Tuning a minibinder against a Streptomyces acyl carrier protein

A methionine sits exposed on a helix of this Streptomyces acyl carrier protein, a greasy side chain in largely acidic surroundings. Our starting point is a helical, 71-residue minibinder that faces it. All the structures and effects here are computed predictions, judged at the interface, and none is measured.

Target sequence: MNDTTTTLDRLIAVVEALDPQLADADPDATYQALGLDSLTLTEISMRIESDFEVPVDDTEITEEFSLRSTARLVDDKLAHRTKEQ

Starting binder: MERIERFLRKLSPRNRRRFYRYFRTPEAAEIAEEFLEEIEDEGLDEEEVMRKLLRFLFRAYPDEFLRARRR

In silico complex, binder last:
Amino acid sequence: MNDTTTTLDRLIAVVEALDPQLADADPDATYQALGLDSLTLTEISMRIESDFEVPVDDTEITEEFSLRSTARLVDDKLAHRTKEQ
Amino acid sequence: MERIERFLRKLSPRNRRRFYRYFRTPEAAEIAEEFLEEIEDEGLDEEEVMRKLLRFLFRAYPDEFLRARRR
């Protein structure tokens, strides 16, 4: 049911709230390459927990992630979350 | 808000701006003051304090967290 492209679009909207220039970023560039700091990664994690309603630990999203790989992580979490209902 | 003022003086300009994005209302400032009081003895550096503060706001007051991020 979930399409990673749809999750990626939602994720881009989330990061736009943090920094509008991230919405124009290459979704395959690593967060390290984009120059994001540790607190921004924490902010992204919290926004994901809120928007997608899945738990994200402080260590799951690292500087080697990209927007696209983050979207894959979210899709995996959504798939597992719905099975418990 | 003596603890907030001491904390802000230690922050980089970037992190000071980050703080104000989230803690703009008197209610949010009260949340920050109470949190800083509870962790002041832990000896954490400013970045770790900021991370824990943001997590606390998110966990305890998610509407305030989301509202503070709107432009």

That methionine is the target's M46. Every mutation is in the binder, and each design is built from and compared with the current lead, initially the starting binder.

Design 1. Binder Y22 hydrogen-bonds to and rests against target E43, while binder L54 only grazes target E43 and M46. Does the Y22F, L54I variant bind more tightly than the current lead? Result: No, predicted binding is weaker, and both mutations are dropped. I54 meets target T42 and E43, but F22 cannot form the hydrogen bond, and binder F65 loses target M46 and R47. Either mutation could be responsible.

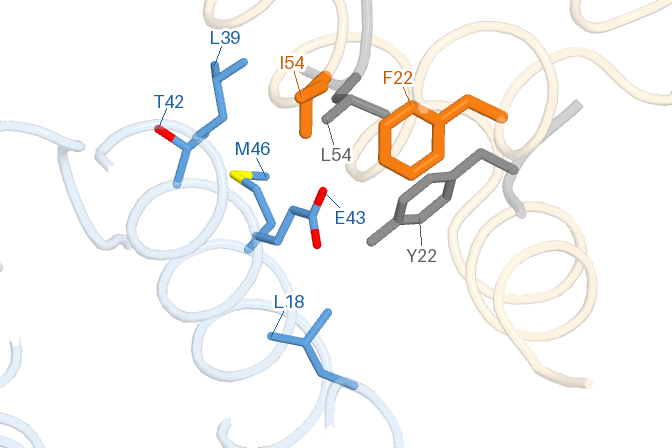
Y22F and L54I near target L39, T42, E43 and M46, with old side chains gray, new ones orange and target residues blue. Only one of the repeated predictions is pictured each time, with dashes for its possible hydrogen bonds; the discussion ignores those that don't recur across predictions.

Design 2. Binder R18 forms salt bridges with target D37 and E43 and a hydrogen bond with T40. Binder R51 hydrogen-bonds to target S38 and T42, and both arginines touch target L39. Do R18N and R51V disrupt association? Result: Yes, predicted association is badly disrupted, and the lead stands. No reliable bound arrangement emerges. The shorter, uncharged side chains probably cannot sustain this polar network, though their effects cannot be separated.

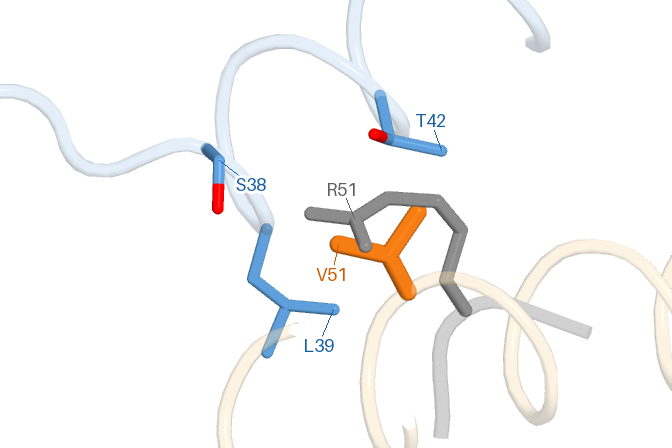
R51V beside target S38, L39 and T42.

Design 3. Binder L54 hardly reaches target E43 and M46, and binder R69 sits near another positive charge, target R47. Should we prioritize L54N with R69M? Result: No, deprioritize the pair, as predicted binding falls sharply. The binder's placement is too uncertain for contacts to explain why. A polar asparagine may be unwelcome beside target M46, but R69M could also contribute.

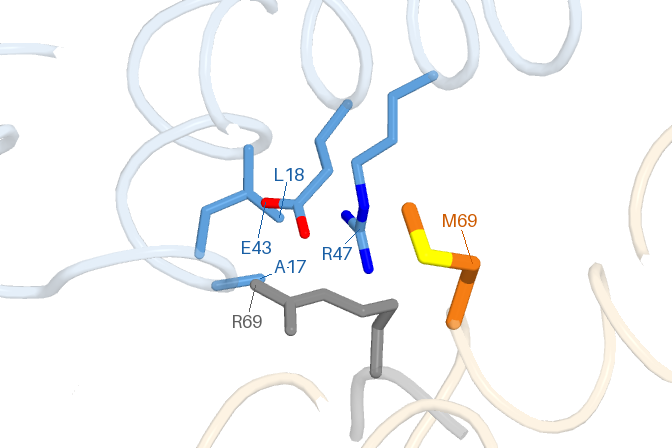
R69M with target A17, L18, E43 and R47.

Design 4. Binder R14 lies against target D37 in a salt bridge, and binder F65 rests on target M46 and R47. Which way does binding move with R14K and F65Y? Result: Upward, in the prediction, and this becomes the current lead. K14 keeps the salt bridge, and Y65 stays on M46. Elsewhere, binder E47 gains a hydrogen bond to target S38, and binder R69 pairs with target D51. These additions may explain the gain, which belongs to the two mutations together.

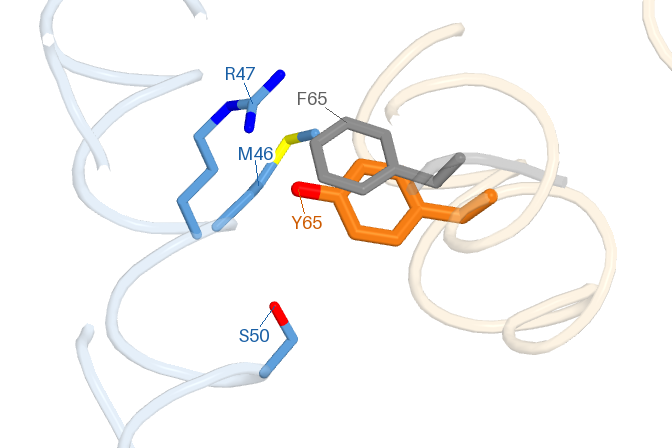
F65Y beside target M46, R47 and S50.

Design 5. Binder R69 now presses against target R47 despite their like charges, while bonding with target S50 and D51. What happens to binding if we introduce R69E? Result: Predicted binding decreases, so the lead is unchanged. E69 forms a salt bridge with R47, but loses the S50 hydrogen bond and faces the negative D51. The reversal seems to trade one repulsion for another.

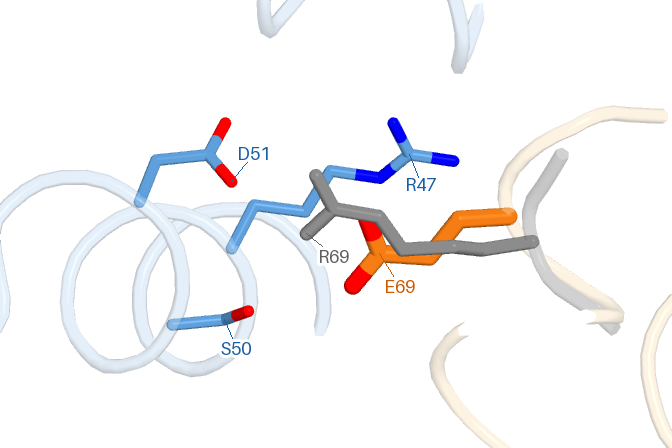
R69E among target R47, S50 and D51.

Design 6. Binder E47 hydrogen-bonds to target S38 and leans on L39, while binder L54 now touches target M46. Should we expect E47D with L54I to improve the binder? Result: No, expect a steep decline, and neither is kept. There is no trustworthy model of the complex to explain it. Aspartate's shorter reach or isoleucine's branching near the backbone might spoil the fit.

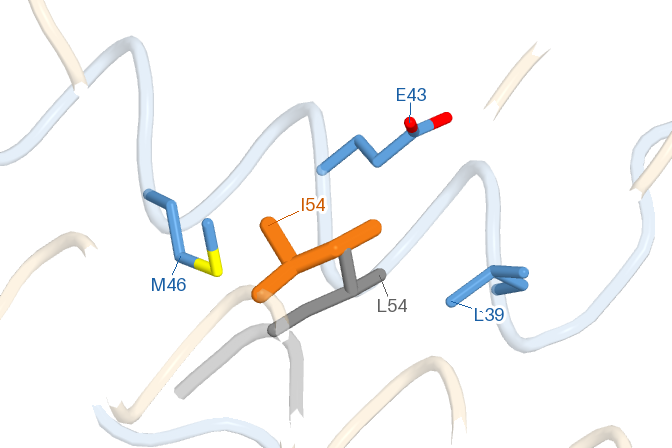
L54I near target L39, E43 and M46.

Design 7. Binder F58 lies on target M46 and E49, and binder R69 still contacts target R47, S50 and D51. Does the F58K, R69E variant bind more tightly than the current lead? Result: Yes, it is predicted to bind more tightly and takes the lead. K58 stays on M46 and forms a salt bridge with E49, which binder R59 gives up. E69 hydrogen-bonds to S50 and makes a backbone hydrogen bond with R47. Binder R51 also reaches target D58, and binder R55 the backbone of target V56. Only F58K separates this from design 5, so it earns the credit, probably because lysine offers a carbon chain to the methionine and a charge to the glutamate.

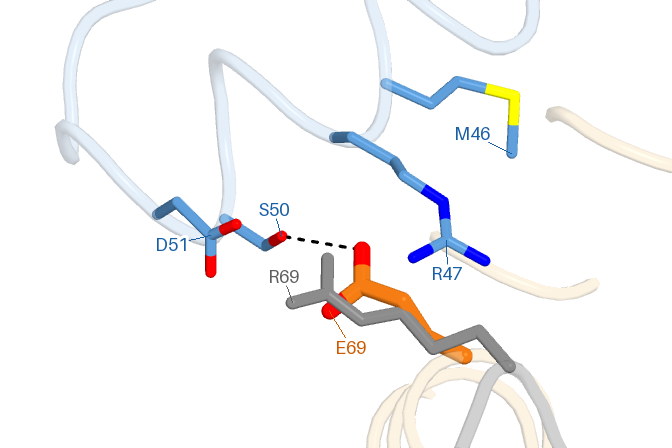
R69E with target M46, R47, S50 and D51.

Design 8. Binder L54 touches only target M46. Does L54M disrupt association? Result: No, modelled association is promoted, and this is the new lead. M54 nestles among target L39, T42, E43 and M46. Its long, flexible, unbranched side chain likely follows the helix surface better than leucine does.

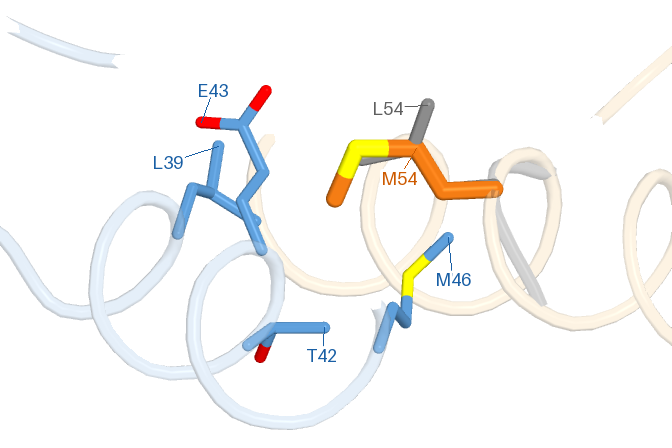
L54M among target L39, T42, E43 and M46.

Design 9. Binder N15 just brushes target L39. Is N15D worth prioritizing? Result: Not particularly, since predicted binding is about the same, and the lead stays. D15 lands near the like charge of target D37, apparently at little cost, perhaps because it sits at the rim of the interface.

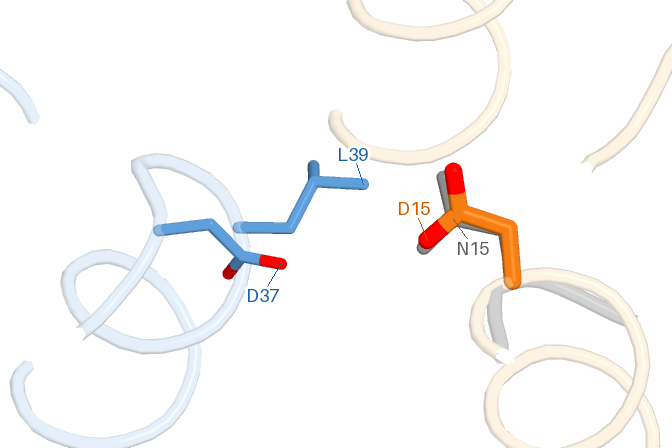
N15D near target D37 and L39.

Design 10. Binder D45, in a loop, and R70, in the last helix, make no lasting contact with the target. In which direction do D45S and R70A shift binding? Result: Neither, to judge by the prediction, and they are not carried forward. The new side chains also stay clear of the target, which probably explains it.

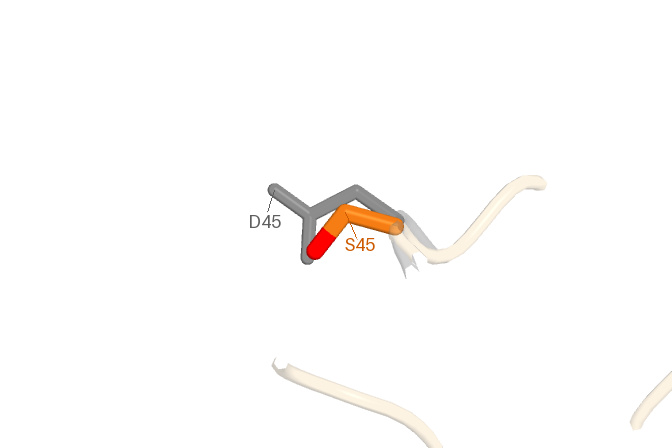
D45S, with no target residue close enough to draw.

Design 11. Binder Y65 rests on target M46. Suppose we introduce Y65V: what happens to binding? Result: Predicted binding drops greatly, so the tyrosine stays. V65 still touches M46, and binder E69 is no longer close to target D51, so the contacts alone do not explain the loss. A small valine may cover the methionine less well than a ring does.

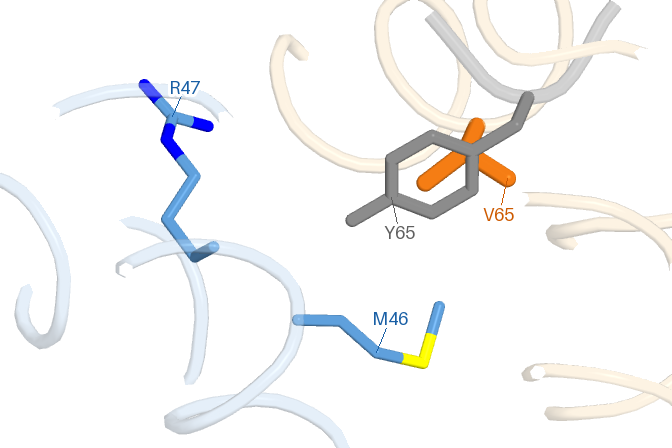
Y65V beside target M46 and R47.

Design 12. Binder E47 now simply leans on target L39, and binder D63 has no stable partner on the target. Would E47T with D63E improve the binder? Result: No, expect no meaningful change, and the lead holds. T47 keeps the L39 contact while E63 remains unengaged, suggesting that binder position 47 does not need a negative charge.

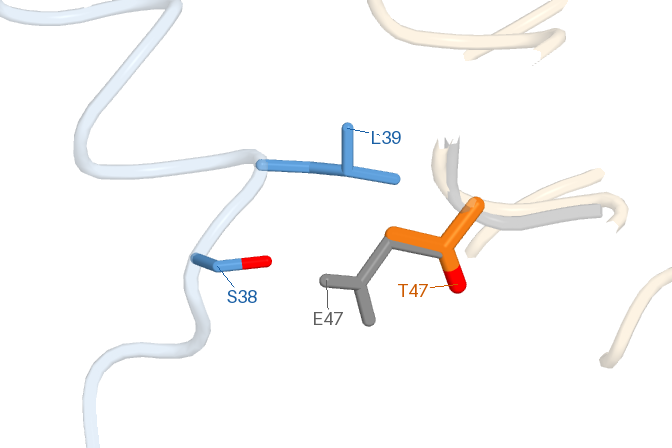
E47T next to target S38 and L39.

Design 13. Binder E47 touches target L39, while binder E69 lies against target R47 and hydrogen-bonds with it and S50. Does the E47A, E69G variant bind more tightly than the current lead? Result: No, predicted binding is far weaker, and both are discarded. A47 scarcely reaches L39, and G69 keeps only the backbone hydrogen bond with R47. Lost side-chain contact at either position could matter, as could glycine's tendency to loosen a helix.

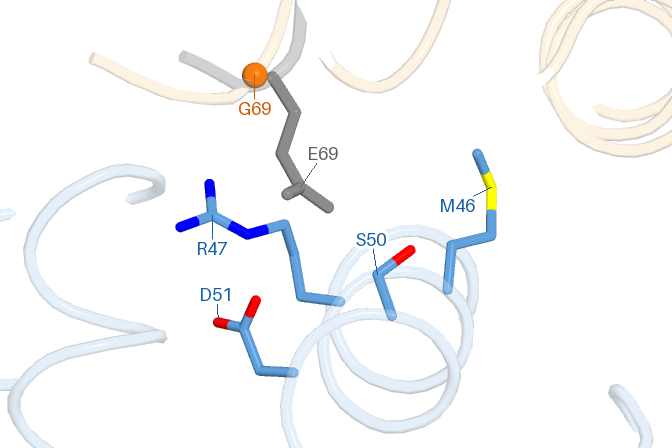
E69G with target M46, R47, S50 and D51.

Design 14. Binder K10, in the first helix, has no persistent contact with the target. Does K10R disrupt association? Result: No, computed association is essentially unaffected, and the lead keeps its lysine. R10 preserves the charge and likewise finds no partner.

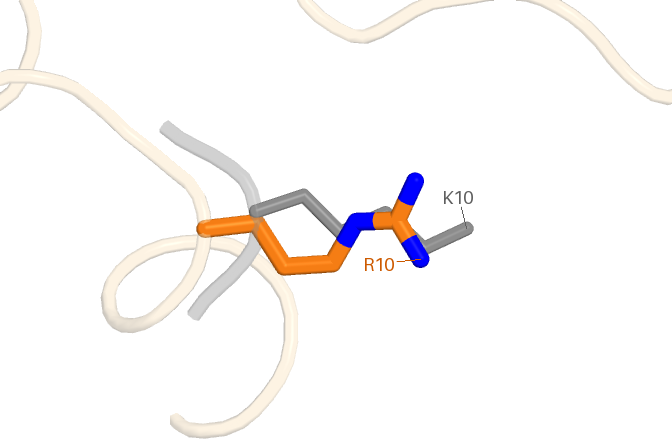
K10R, with no target residue near enough to show.

Design 15. Binder N15 grazes target L39. Binder R55 lies across target M46, forms salt bridges with E49 and D58, and hydrogen-bonds to the V56 backbone. Should N15I with R55L be a priority? Result: No, set the pair aside, as predicted binding falls steeply. The binder cannot be placed with confidence. Losing arginine's polar bonds is a plausible cause, although N15I may share the blame.

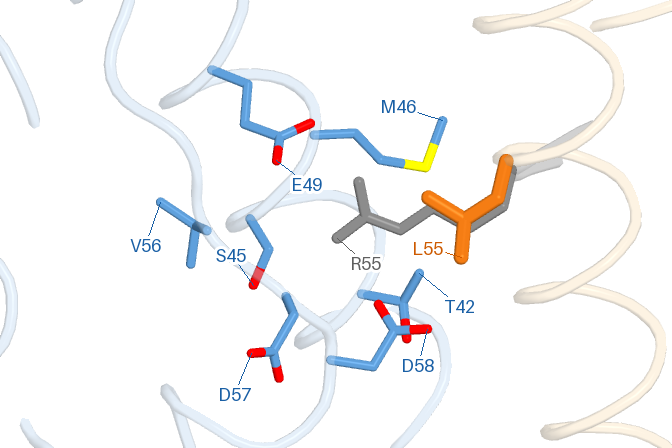
R55L, laid onto the earlier design's pose, near target M46, E49, V56 and D58.

Design 16. Binder E5 and I31, in the first and third helices, do not consistently touch the target. Which way do E5R and I31L move binding? Result: No real shift is predicted, and the lead is retained. R5 and L31 remain outside the interface, presumably why even a charge reversal matters little.

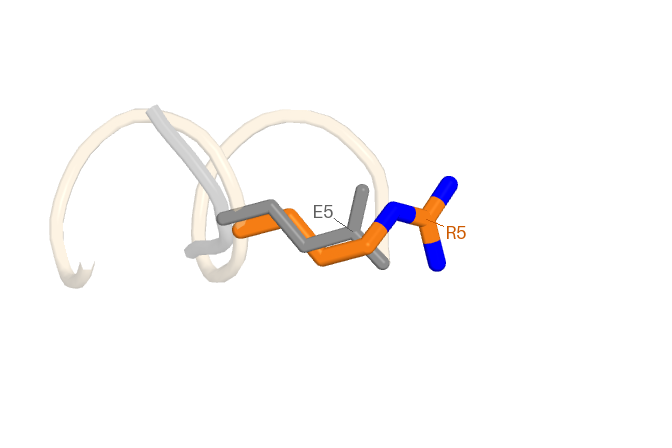
E5R, with no target residue within drawing range.

The best overall is design 8, carrying R14K, L54M, F58K, F65Y and R69E. It is predicted to bind far better than the starting binder, and its interface is modelled with confidence.

Final binder: MERIERFLRKLSPKNRRRFYRYFRTPEAAEIAEEFLEEIEDEGLDEEEVMRKLMRFLKRAYPDEYLRAERR

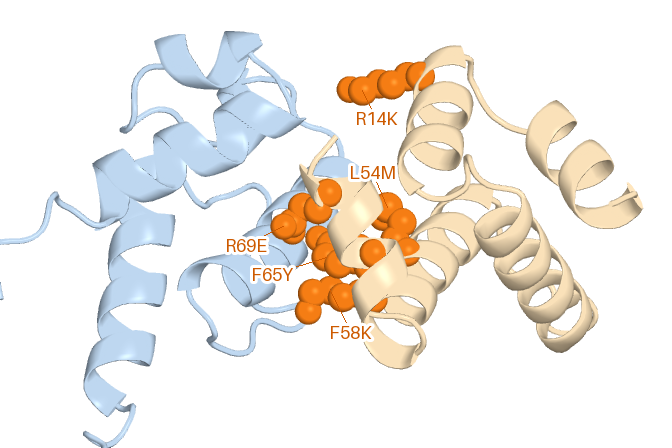
The whole final complex, with the target pale blue, the binder pale orange and side chains that differ from the start as orange spheres.

So what does this target want? The predictions favor substantial side chains around target M46: a flexible methionine at binder position 54, an aromatic ring at 65, and a lysine at 58 that also reaches target E49. They favor positive residues facing the target's acids, with binder K14 and R18 at target D37, R18 also at E43, and binder R55 at target E49 and D58. Binder Y22, R51 and E69 add hydrogen bonds, though E69 is favored only in company with K58. Target L39 is covered by binder M50 and position 47, where glutamate or threonine appears to serve.

The predictions argue against shrinking binder position 65 to valine. On the less direct evidence of paired mutations, they also discourage replacing binder R18, R51 or R55 with short neutral residues, removing the hydroxyl at 22, putting isoleucine or asparagine at 54, and stripping down both 47 and 69. Mutations away from the interface bring no predicted benefit.